Engineer: The target is a DksA/TraR C4-type zinc finger domain protein from a Streptosporangiales bacterium: MSTTQRPLPGTARSRAERLAALLPSLREQLEAQHAFRSEQLTKLDEERARLESAERQQVDAALADAARWALAEIDAALTRLTEGSYGTCDQCAGAIPLERLEVLPHTRYCPTCQQQQLLPET

The starting binder is a nanobody, numbered sequentially: QVQLVESGGGSVQAGGSLRLSCAASGQTFGIEVVGWFRQAPGKEREGVAALPIYVGRTYYADSVKGRFTVSLDNAKNTVYLQMNSLKPEDTALYYCAAFELGYYPGSGARRELYWGQGTQVTVSA

Backbone model:
Amino acid sequence: MSTTQRPLPGTARSRAERLAALLPSLREQLEAQHAFRSEQLTKLDEERARLESAERQQVDAALADAARWALAEIDAALTRLTEGSYGTCDQCAGAIPLERLEVLPHTRYCPTCQQQQLLPET
Amino acid sequence: QVQLVESGGGSVQAGGSLRLSCAASGQTFGIEVVGWFRQAPGKEREGVAALPIYVGRTYYADSVKGRFTVSLDNAKNTVYLQMNSLKPEDTALYYCAAFELGYYPGSGARRELYWGQGTQVTVSA
């Protein structure tokens, strides 16, 4: 009796197989998030050019920084998708949980290492 | 929904210090910026400080720069405003605000602003 190379019905797929099935939707989400962040930054730059009220000056500058940071992280994640390294924690080399990738497709870190990336001034 | 609760306000003499706290609870995923605002009687609300959660640069109004410091404790979901060298013109109701800006699977774009109820700071001459 030959052994099948595919899982039988009711057998859990490996993480690698589950991740591979998610990659097209994760790329689409990253591309949608990239478009959202590009539009956000354009709008913030237009608002700052119009000399927004003093009330929002600090917040709008902070929001623009957040948008630039997000774009950089999204671009890096798209690169990892293309190069085949997506889904591995940049610090510990462990697997990033799939449920985390589904919510934060741009993340570089598993939850444990993310906590260790604390930004004390942030 | 995010709930913000400020604390740490009170009365001090000019030259004194206070530390305000802003504790966040609820669905804090997606908050990218936290800001401090103040409103003195008869004046419009003004921005005091802003902190992008994931970036190390903070922003301050010119009137408080060098005297106020904002910081974040991620483990407690709490933002602080350390106020030193307080002046009578710092008297105001102080608010924290959290800015949610993101694009989420299934939900699309979210642009939400959450306010605390404020904490009073009074600085006597």
């Amino acid at each position: 009796m030959s052994t099948t190379q595919r899982p039988l019905p009711g057998t859990a797929r490996s993480r690698a197989e589950r991740l591979a099935a998610l990659l097209p939707s994760l790329r689409e989400q990253l591309e949608a998030q990239h478009a959202f962040r590009s539009e956000q930054l354009t709008k913030l730059d237009e608002e700052r050019a119009r000399l927004e009220s003093a009330e929002r000056q600090q917040v709008d500058a902070a929001l623009a920084d957040a948008a630039r940071w997000a774009l950089a992280e999204i671009d890096a994640a798209l690169t990892r998708l293309t190069e085949g390294s997506y889904g591995t924690c940049d610090q510990c080399a462990g697997a990033i949980p799939l449920e985390r990738l589904e919510v934060l497709p741009h993340t570089r870190y598993c939850p444990t290492c993310q906590q260790q990336q604390l930004l004390p001034e942030t | 929904q995010v709930q913000l609760v400020e604390s740490g306000g009170g009365s001090v003499q000019a030259g004194g210090s206070l530390r305000l706290s802003c504790a966040a609870s609820g669905q804090t995923f997606g908050i990218e910026v936290v800001g401090w605002f103040r409103q003195a009687p008869g004046k419009e609300r003004e921005g005091v400080a802003a902190l992008p959660i994931y970036v190390g640069r903070t922003y301050y109004a010119d009137s408080v720069k060098g005297r106020f410091t904002v910081s974040l404790d991620n483990a407690k979901n709490t933002v602080y405003l350390q106020m030193n060298s307080l002046k009578p013109e710092d008297t105001a109701l102080y608010y924290c605000a959290a800015f949610e800006l993101g694009y989420y699977p299934g939900s699309g774009a979210r642009r939400e602003l959450y306010w605390g109820q404020g904490t009073q700071v009074t600085v006597s001459a």

How does it sit?

Analyst: Every structure and outcome here comes from computer prediction, with nothing measured experimentally. The binder's Val33, Ala50, Pro52, Tyr59 and Phe99 cover the target helix around Val59 and Ala62, while CDR3 lies along the helix carrying Phe36. Binder Glu32 and Arg57 form salt bridges with target Arg37 and Asp65. Each round builds on the best design so far, the template.

Engineer: Will the target be bound less tightly after Gly35Asn in CDR1 and Tyr54Met in CDR2?

Analyst: Yes, less tightly, by prediction. Asn35 reaches target Val59, which glycine only grazes, but binder Ala50 loses that contact, suggesting crowding. Met54, like the tyrosine, rests against target Trp69. Either substitution could be responsible.

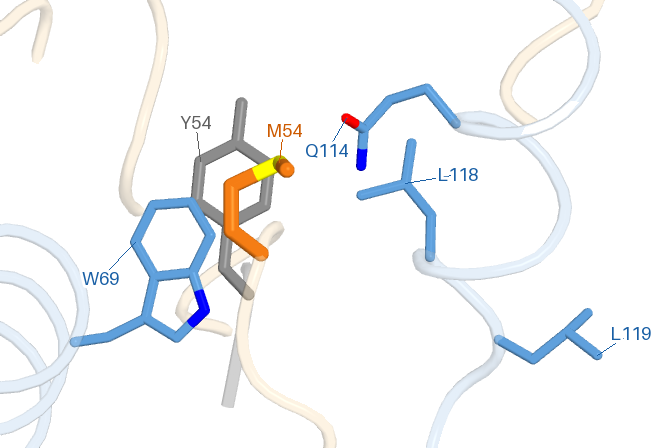
Tyr54Met beside target Trp69, with the old side chain gray, the new orange and target residues blue. Throughout, dashed lines are the polar contacts of just the one model drawn; a bond that most other predictions lack is treated as absent in the text.

Engineer: Would Ala50Asp in CDR2 and Gly102Tyr in CDR3 disrupt binding?

Analyst: Yes, predicted binding is severely disrupted, and no reliable pose emerges. Ala50 sits against target Gln58 and Val59, where a buried charge is probably costly. Gly102 skims target Phe36 and Arg37, and a ring may not fit there.

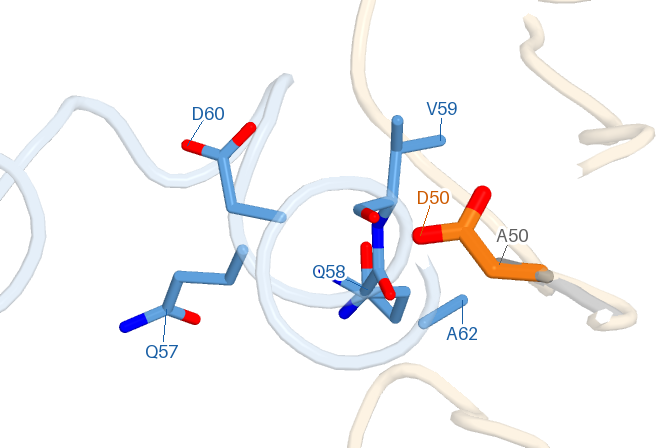
Ala50Asp laid onto the template's pose, near target Gln58, Val59 and Asp60.

Engineer: Is complex formation favoured or disfavoured by Leu101Glu and Ala109Trp in CDR3?

Analyst: Neither; predicted formation is about the same, so the template stays. Position 101 loses its backbone hydrogen bond to target Arg37 but lies against it and Phe36. Trp109 adds target Gln33, while binder Tyr103 and Pro105 lose contacts, perhaps cancelling the gain.

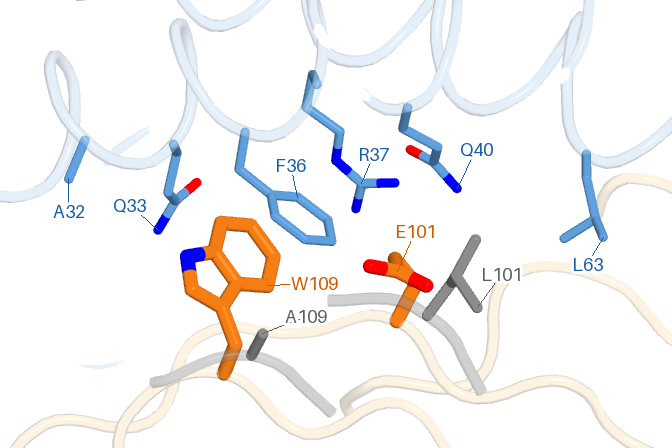
Leu101Glu and Ala109Trp near target Gln33, Phe36 and Arg37.

Engineer: Will the target be bound less tightly after Arg111Gln and Leu113Glu in CDR3?

Analyst: No, more tightly in the prediction, and this becomes the template. Gln111 removes a positive charge near target Lys43. Glu113 forms a salt bridge with target Arg56, where leucine has no lasting contact. Both plausibly suit these positive residues.

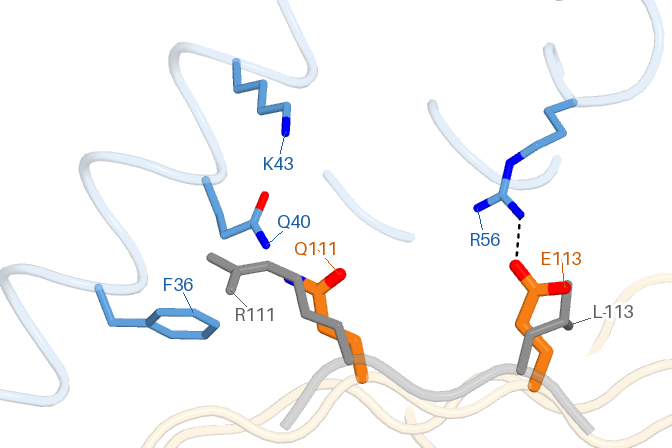
Arg111Gln and Leu113Glu with target Lys43 and Arg56.

Engineer: Would Val55Asp in CDR2 and Pro105Ser in CDR3 disrupt binding?

Analyst: Yes, modelled binding is disrupted. Position 55 leaves target Asp65 and Trp69, and position 105 leaves target Gln29. Binder Arg57 also loses its salt bridge, possibly because Asp65 repels the new aspartate.

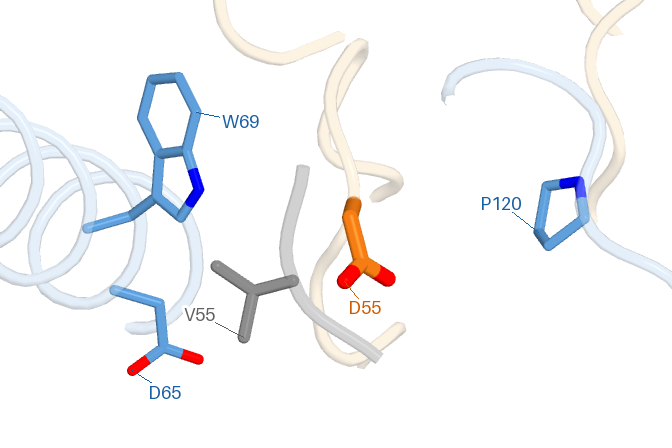
Val55Asp near target Asp65 and Trp69.

Engineer: Is complex formation favoured or disfavoured by Glu32Lys in CDR1 and Tyr59Trp in CDR2?

Analyst: Strongly disfavoured in the prediction, with no dependable placement. Lysine would put a like charge against target Arg37, and tryptophan lacks the hydroxyl that probably supplies Tyr59's hydrogen bond to target Asp65.

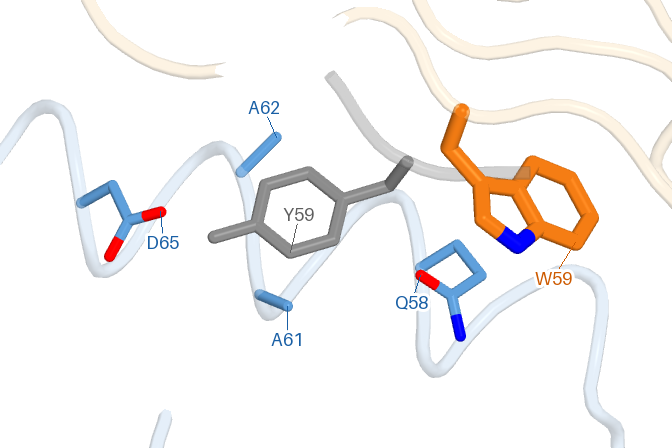
Tyr59Trp with target Gln58, Ala61, Ala62 and Asp65.

Engineer: Will the target be bound less tightly after Tyr59Arg and Glu113Trp?

Analyst: Yes, far less tightly, as computed, and the pose moves. Arg59 pairs with target Asp65, but binder Arg57 loses that pairing. Trp113 trades its salt bridge for packing against target Arg56 and Leu63. The new contacts apparently fail to compensate.

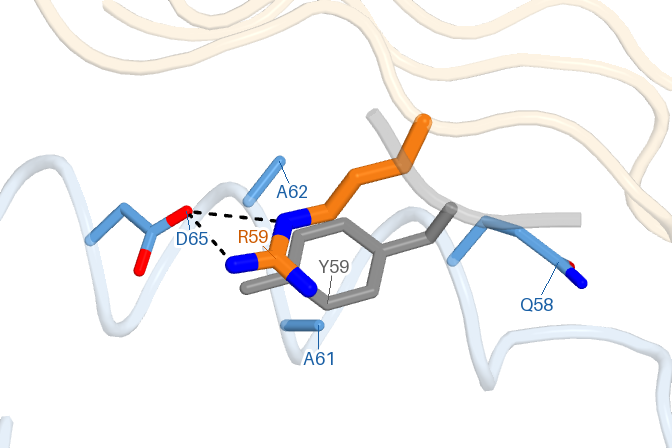
Tyr59Arg with target Gln58, Ala61, Ala62 and Asp65.

Engineer: Would Leu51Val and Pro52His in CDR2 disrupt binding?

Analyst: Yes, binding is predicted to suffer. Position 51 has little contact either way. Pro52 fits against target Ala62 and Asp65, whereas histidine meets Ala66. Binder Val55 also loses Asp65, so the larger ring may displace the loop.

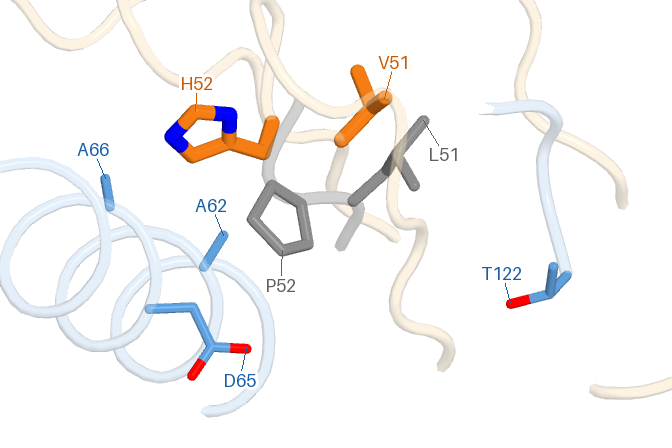
Pro52His and Leu51Val near target Ala62, Asp65 and Ala66.

Engineer: Is complex formation favoured or disfavoured by Leu101Tyr and Ala109Pro?

Analyst: Favoured, by prediction, and both enter the template. Tyr101 exchanges target Gln40 and Leu63 for Gln33, Phe36 and Arg37, hydrogen bonding to Gln33. Pro109 keeps target Phe36 and may stiffen CDR3. Their separate contributions are unknown.

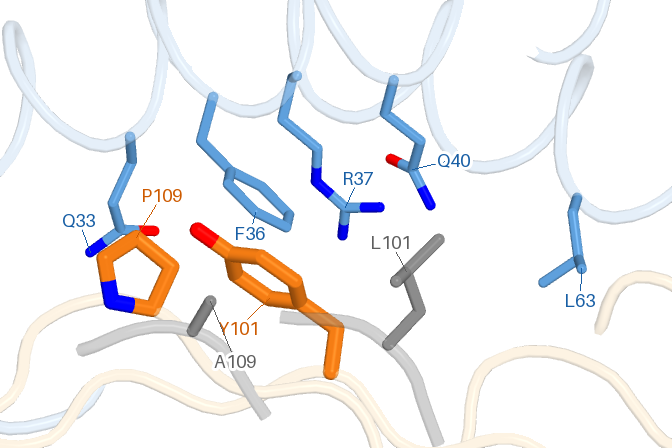
Leu101Tyr and Ala109Pro with target Gln33, Phe36 and Arg37.

Engineer: Will the target be bound less tightly after Ala50Trp and Tyr54Gln?

Analyst: Yes, predicted binding is much weaker. Trp50 meets target Ala62 instead of Gln58 and Val59, probably being too large for alanine's niche. Gln54 gives up the ring's contacts with target Trp69 and Leu118.

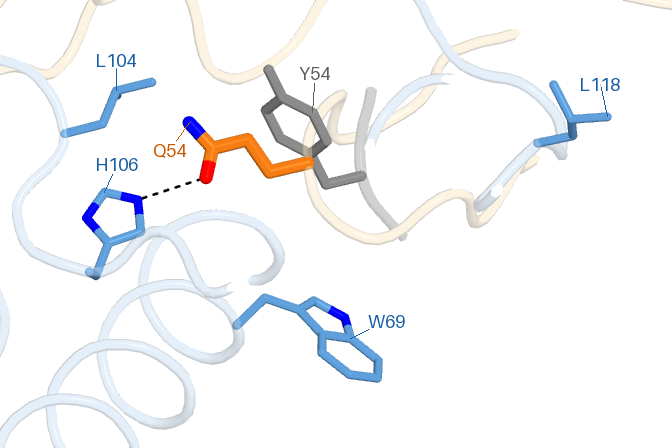
Tyr54Gln with target Trp69, His106 and Leu118.

Engineer: Would Gly35Phe in CDR1 and Phe99Asp in CDR3 disrupt binding?

Analyst: Yes, computed binding is badly disrupted, and the binder repositions. Phe35 takes up target Val59 and Leu63, the patch Phe99 covers in the template. Asp99 retains only Leu63, likely a poor neighbour for a charge.

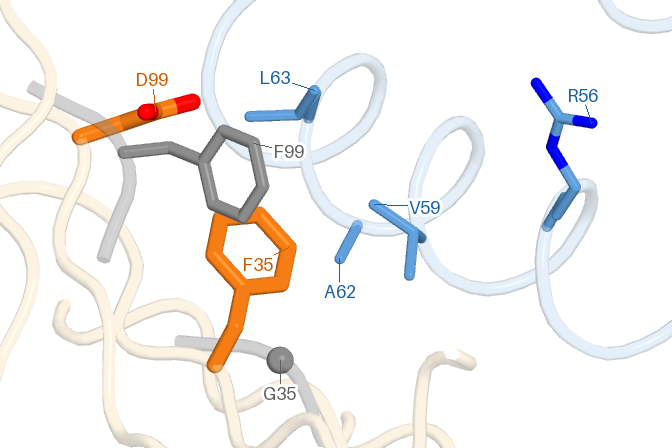
Phe99Asp and Gly35Phe near target Val59 and Leu63.

Engineer: Is complex formation favoured or disfavoured by Tyr101Phe and Arg110Tyr in CDR3?

Analyst: Favoured, as modelled, giving a new template. Without the hydroxyl, Phe101 loses the hydrogen bond to target Gln33 and settles against Arg37, Gln40 and Leu63, spanning both helices. Tyr110 only brushes target Phe36, but replacing an unengaged arginine may also help.

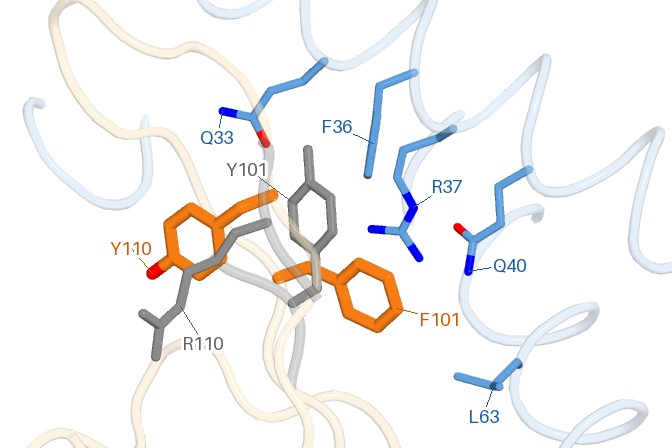
Tyr101Phe and Arg110Tyr with target Phe36, Arg37, Gln40 and Leu63.

Engineer: Will the target be bound less tightly after Pro52Thr and Pro109Arg?

Analyst: Yes, far less tightly, by prediction. Thr52 gains a hydrogen bond to target Ala62's backbone, and Arg109 a salt bridge with target Glu39. However, the prolines' contacts with target Asp65, Ala32 and Gln33 disappear. Their fit and rigidity may matter more.

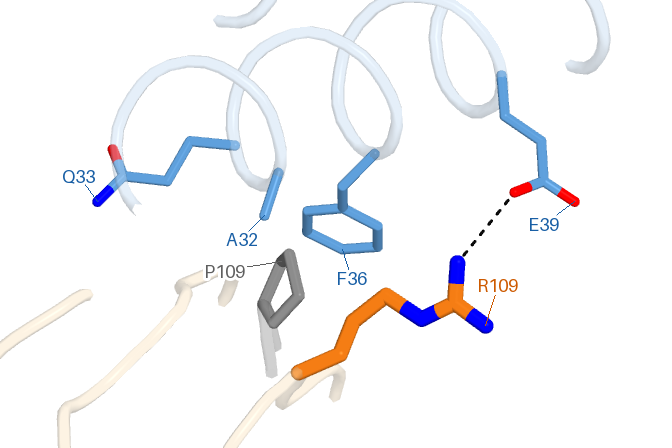
Pro109Arg with target Ala32, Gln33, Phe36 and Glu39.

Engineer: Would Arg57Gly in CDR2 and Tyr103Asp in CDR3 disrupt binding?

Analyst: Yes, severe disruption is expected, with an altered pose. Gly57 cannot keep the salt bridge to target Asp65, and Asp103 loses the ring's hold on target Gln29 and Gln33.

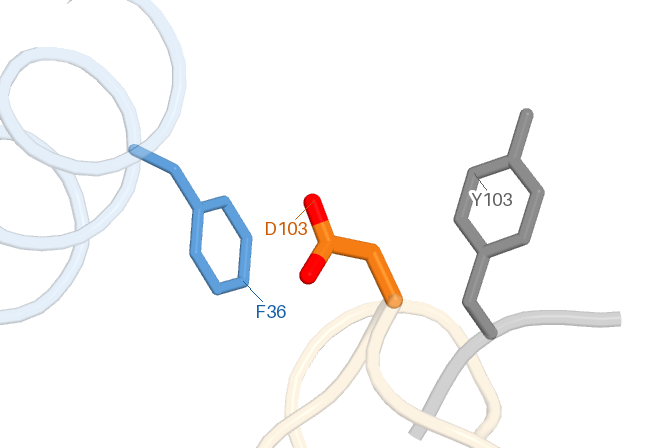
Tyr103Asp near target Phe36, with the old binder laid onto the new pose.

Engineer: Is complex formation favoured or disfavoured by Phe101Val and Tyr103Phe?

Analyst: Disfavoured in the prediction. Val101 touches target Phe36 and Arg37 but seems too short for Gln40 and Leu63. Phe103 swaps target Gln29 for Phe36, while binder Pro109 loses target Ala32 and Gln33.

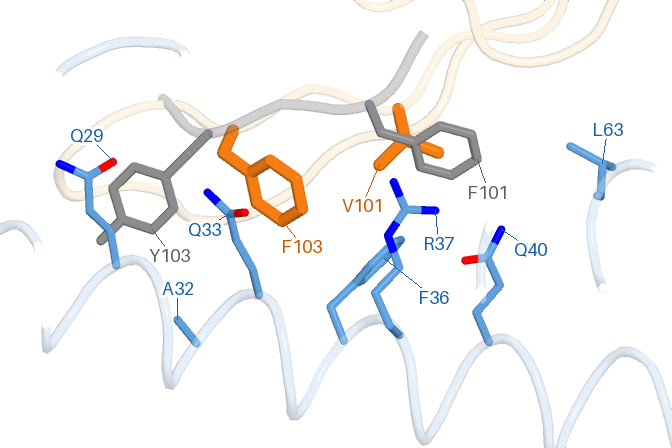
Phe101Val and Tyr103Phe with target Gln29, Phe36, Arg37 and Leu63.

Engineer: Will the target be bound less tightly after Val33Ile in CDR1 and Tyr103Val?

Analyst: Yes, much less tightly, as modelled, and the pose changes. Ile33 keeps target Ala62 and Leu63, whereas Val103 loses target Gln29 and Gln33. That suggests the missing ring matters, though extra bulk at 33 could contribute.

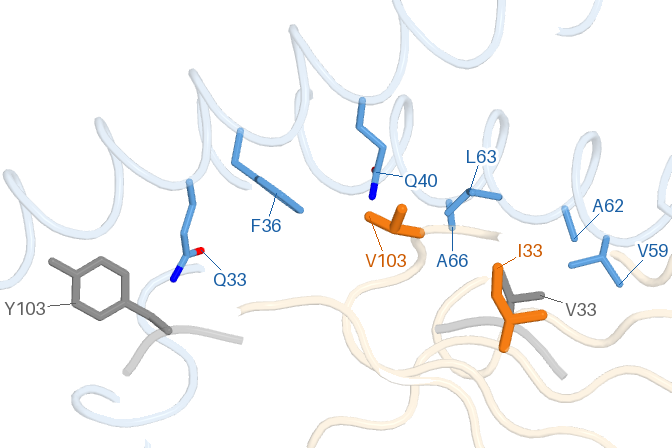
Val33Ile and Tyr103Val with target Gln33, Phe36, Ala62 and Leu63.

Engineer: Which design comes out best?

Analyst: The one carrying Leu101Phe, Ala109Pro, Arg110Tyr, Arg111Gln and Leu113Glu, confidently placed and predicted to bind far better than the start: QVQLVESGGGSVQAGGSLRLSCAASGQTFGIEVVGWFRQAPGKEREGVAALPIYVGRTYYADSVKGRFTVSLDNAKNTVYLQMNSLKPEDTALYYCAAFEFGYYPGSGPYQEEYWGQGTQVTVSA

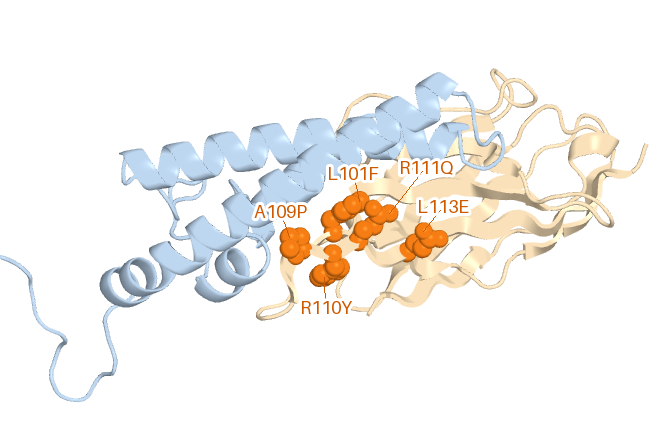
The final complex, target pale blue and binder pale orange, with side chains that differ from the start as orange spheres.

Engineer: What does this target want from a binder?

Analyst: Substitutions come in pairs here, so individual preferences are inferred. Against the target helix from Gln58 to Trp69, the predictions favour a binder with compact Ala50 and Pro52, nonpolar Val55, and aromatic Tyr54, Tyr59 and Phe99. Along the other helix, they favour binder Tyr103 and Pro109, with Phe101 reaching across to target Leu63.

They also favour complementary charges: binder Glu32, Arg57 and Glu113 opposite target Arg37, Asp65 and Arg56, and a neutral residue at 111, near target Lys43. They argue against aspartate on the binder's packing surface, bulk at 35 or 50, losing the ring at 103, and trading the prolines at 52 and 109 for polar contacts.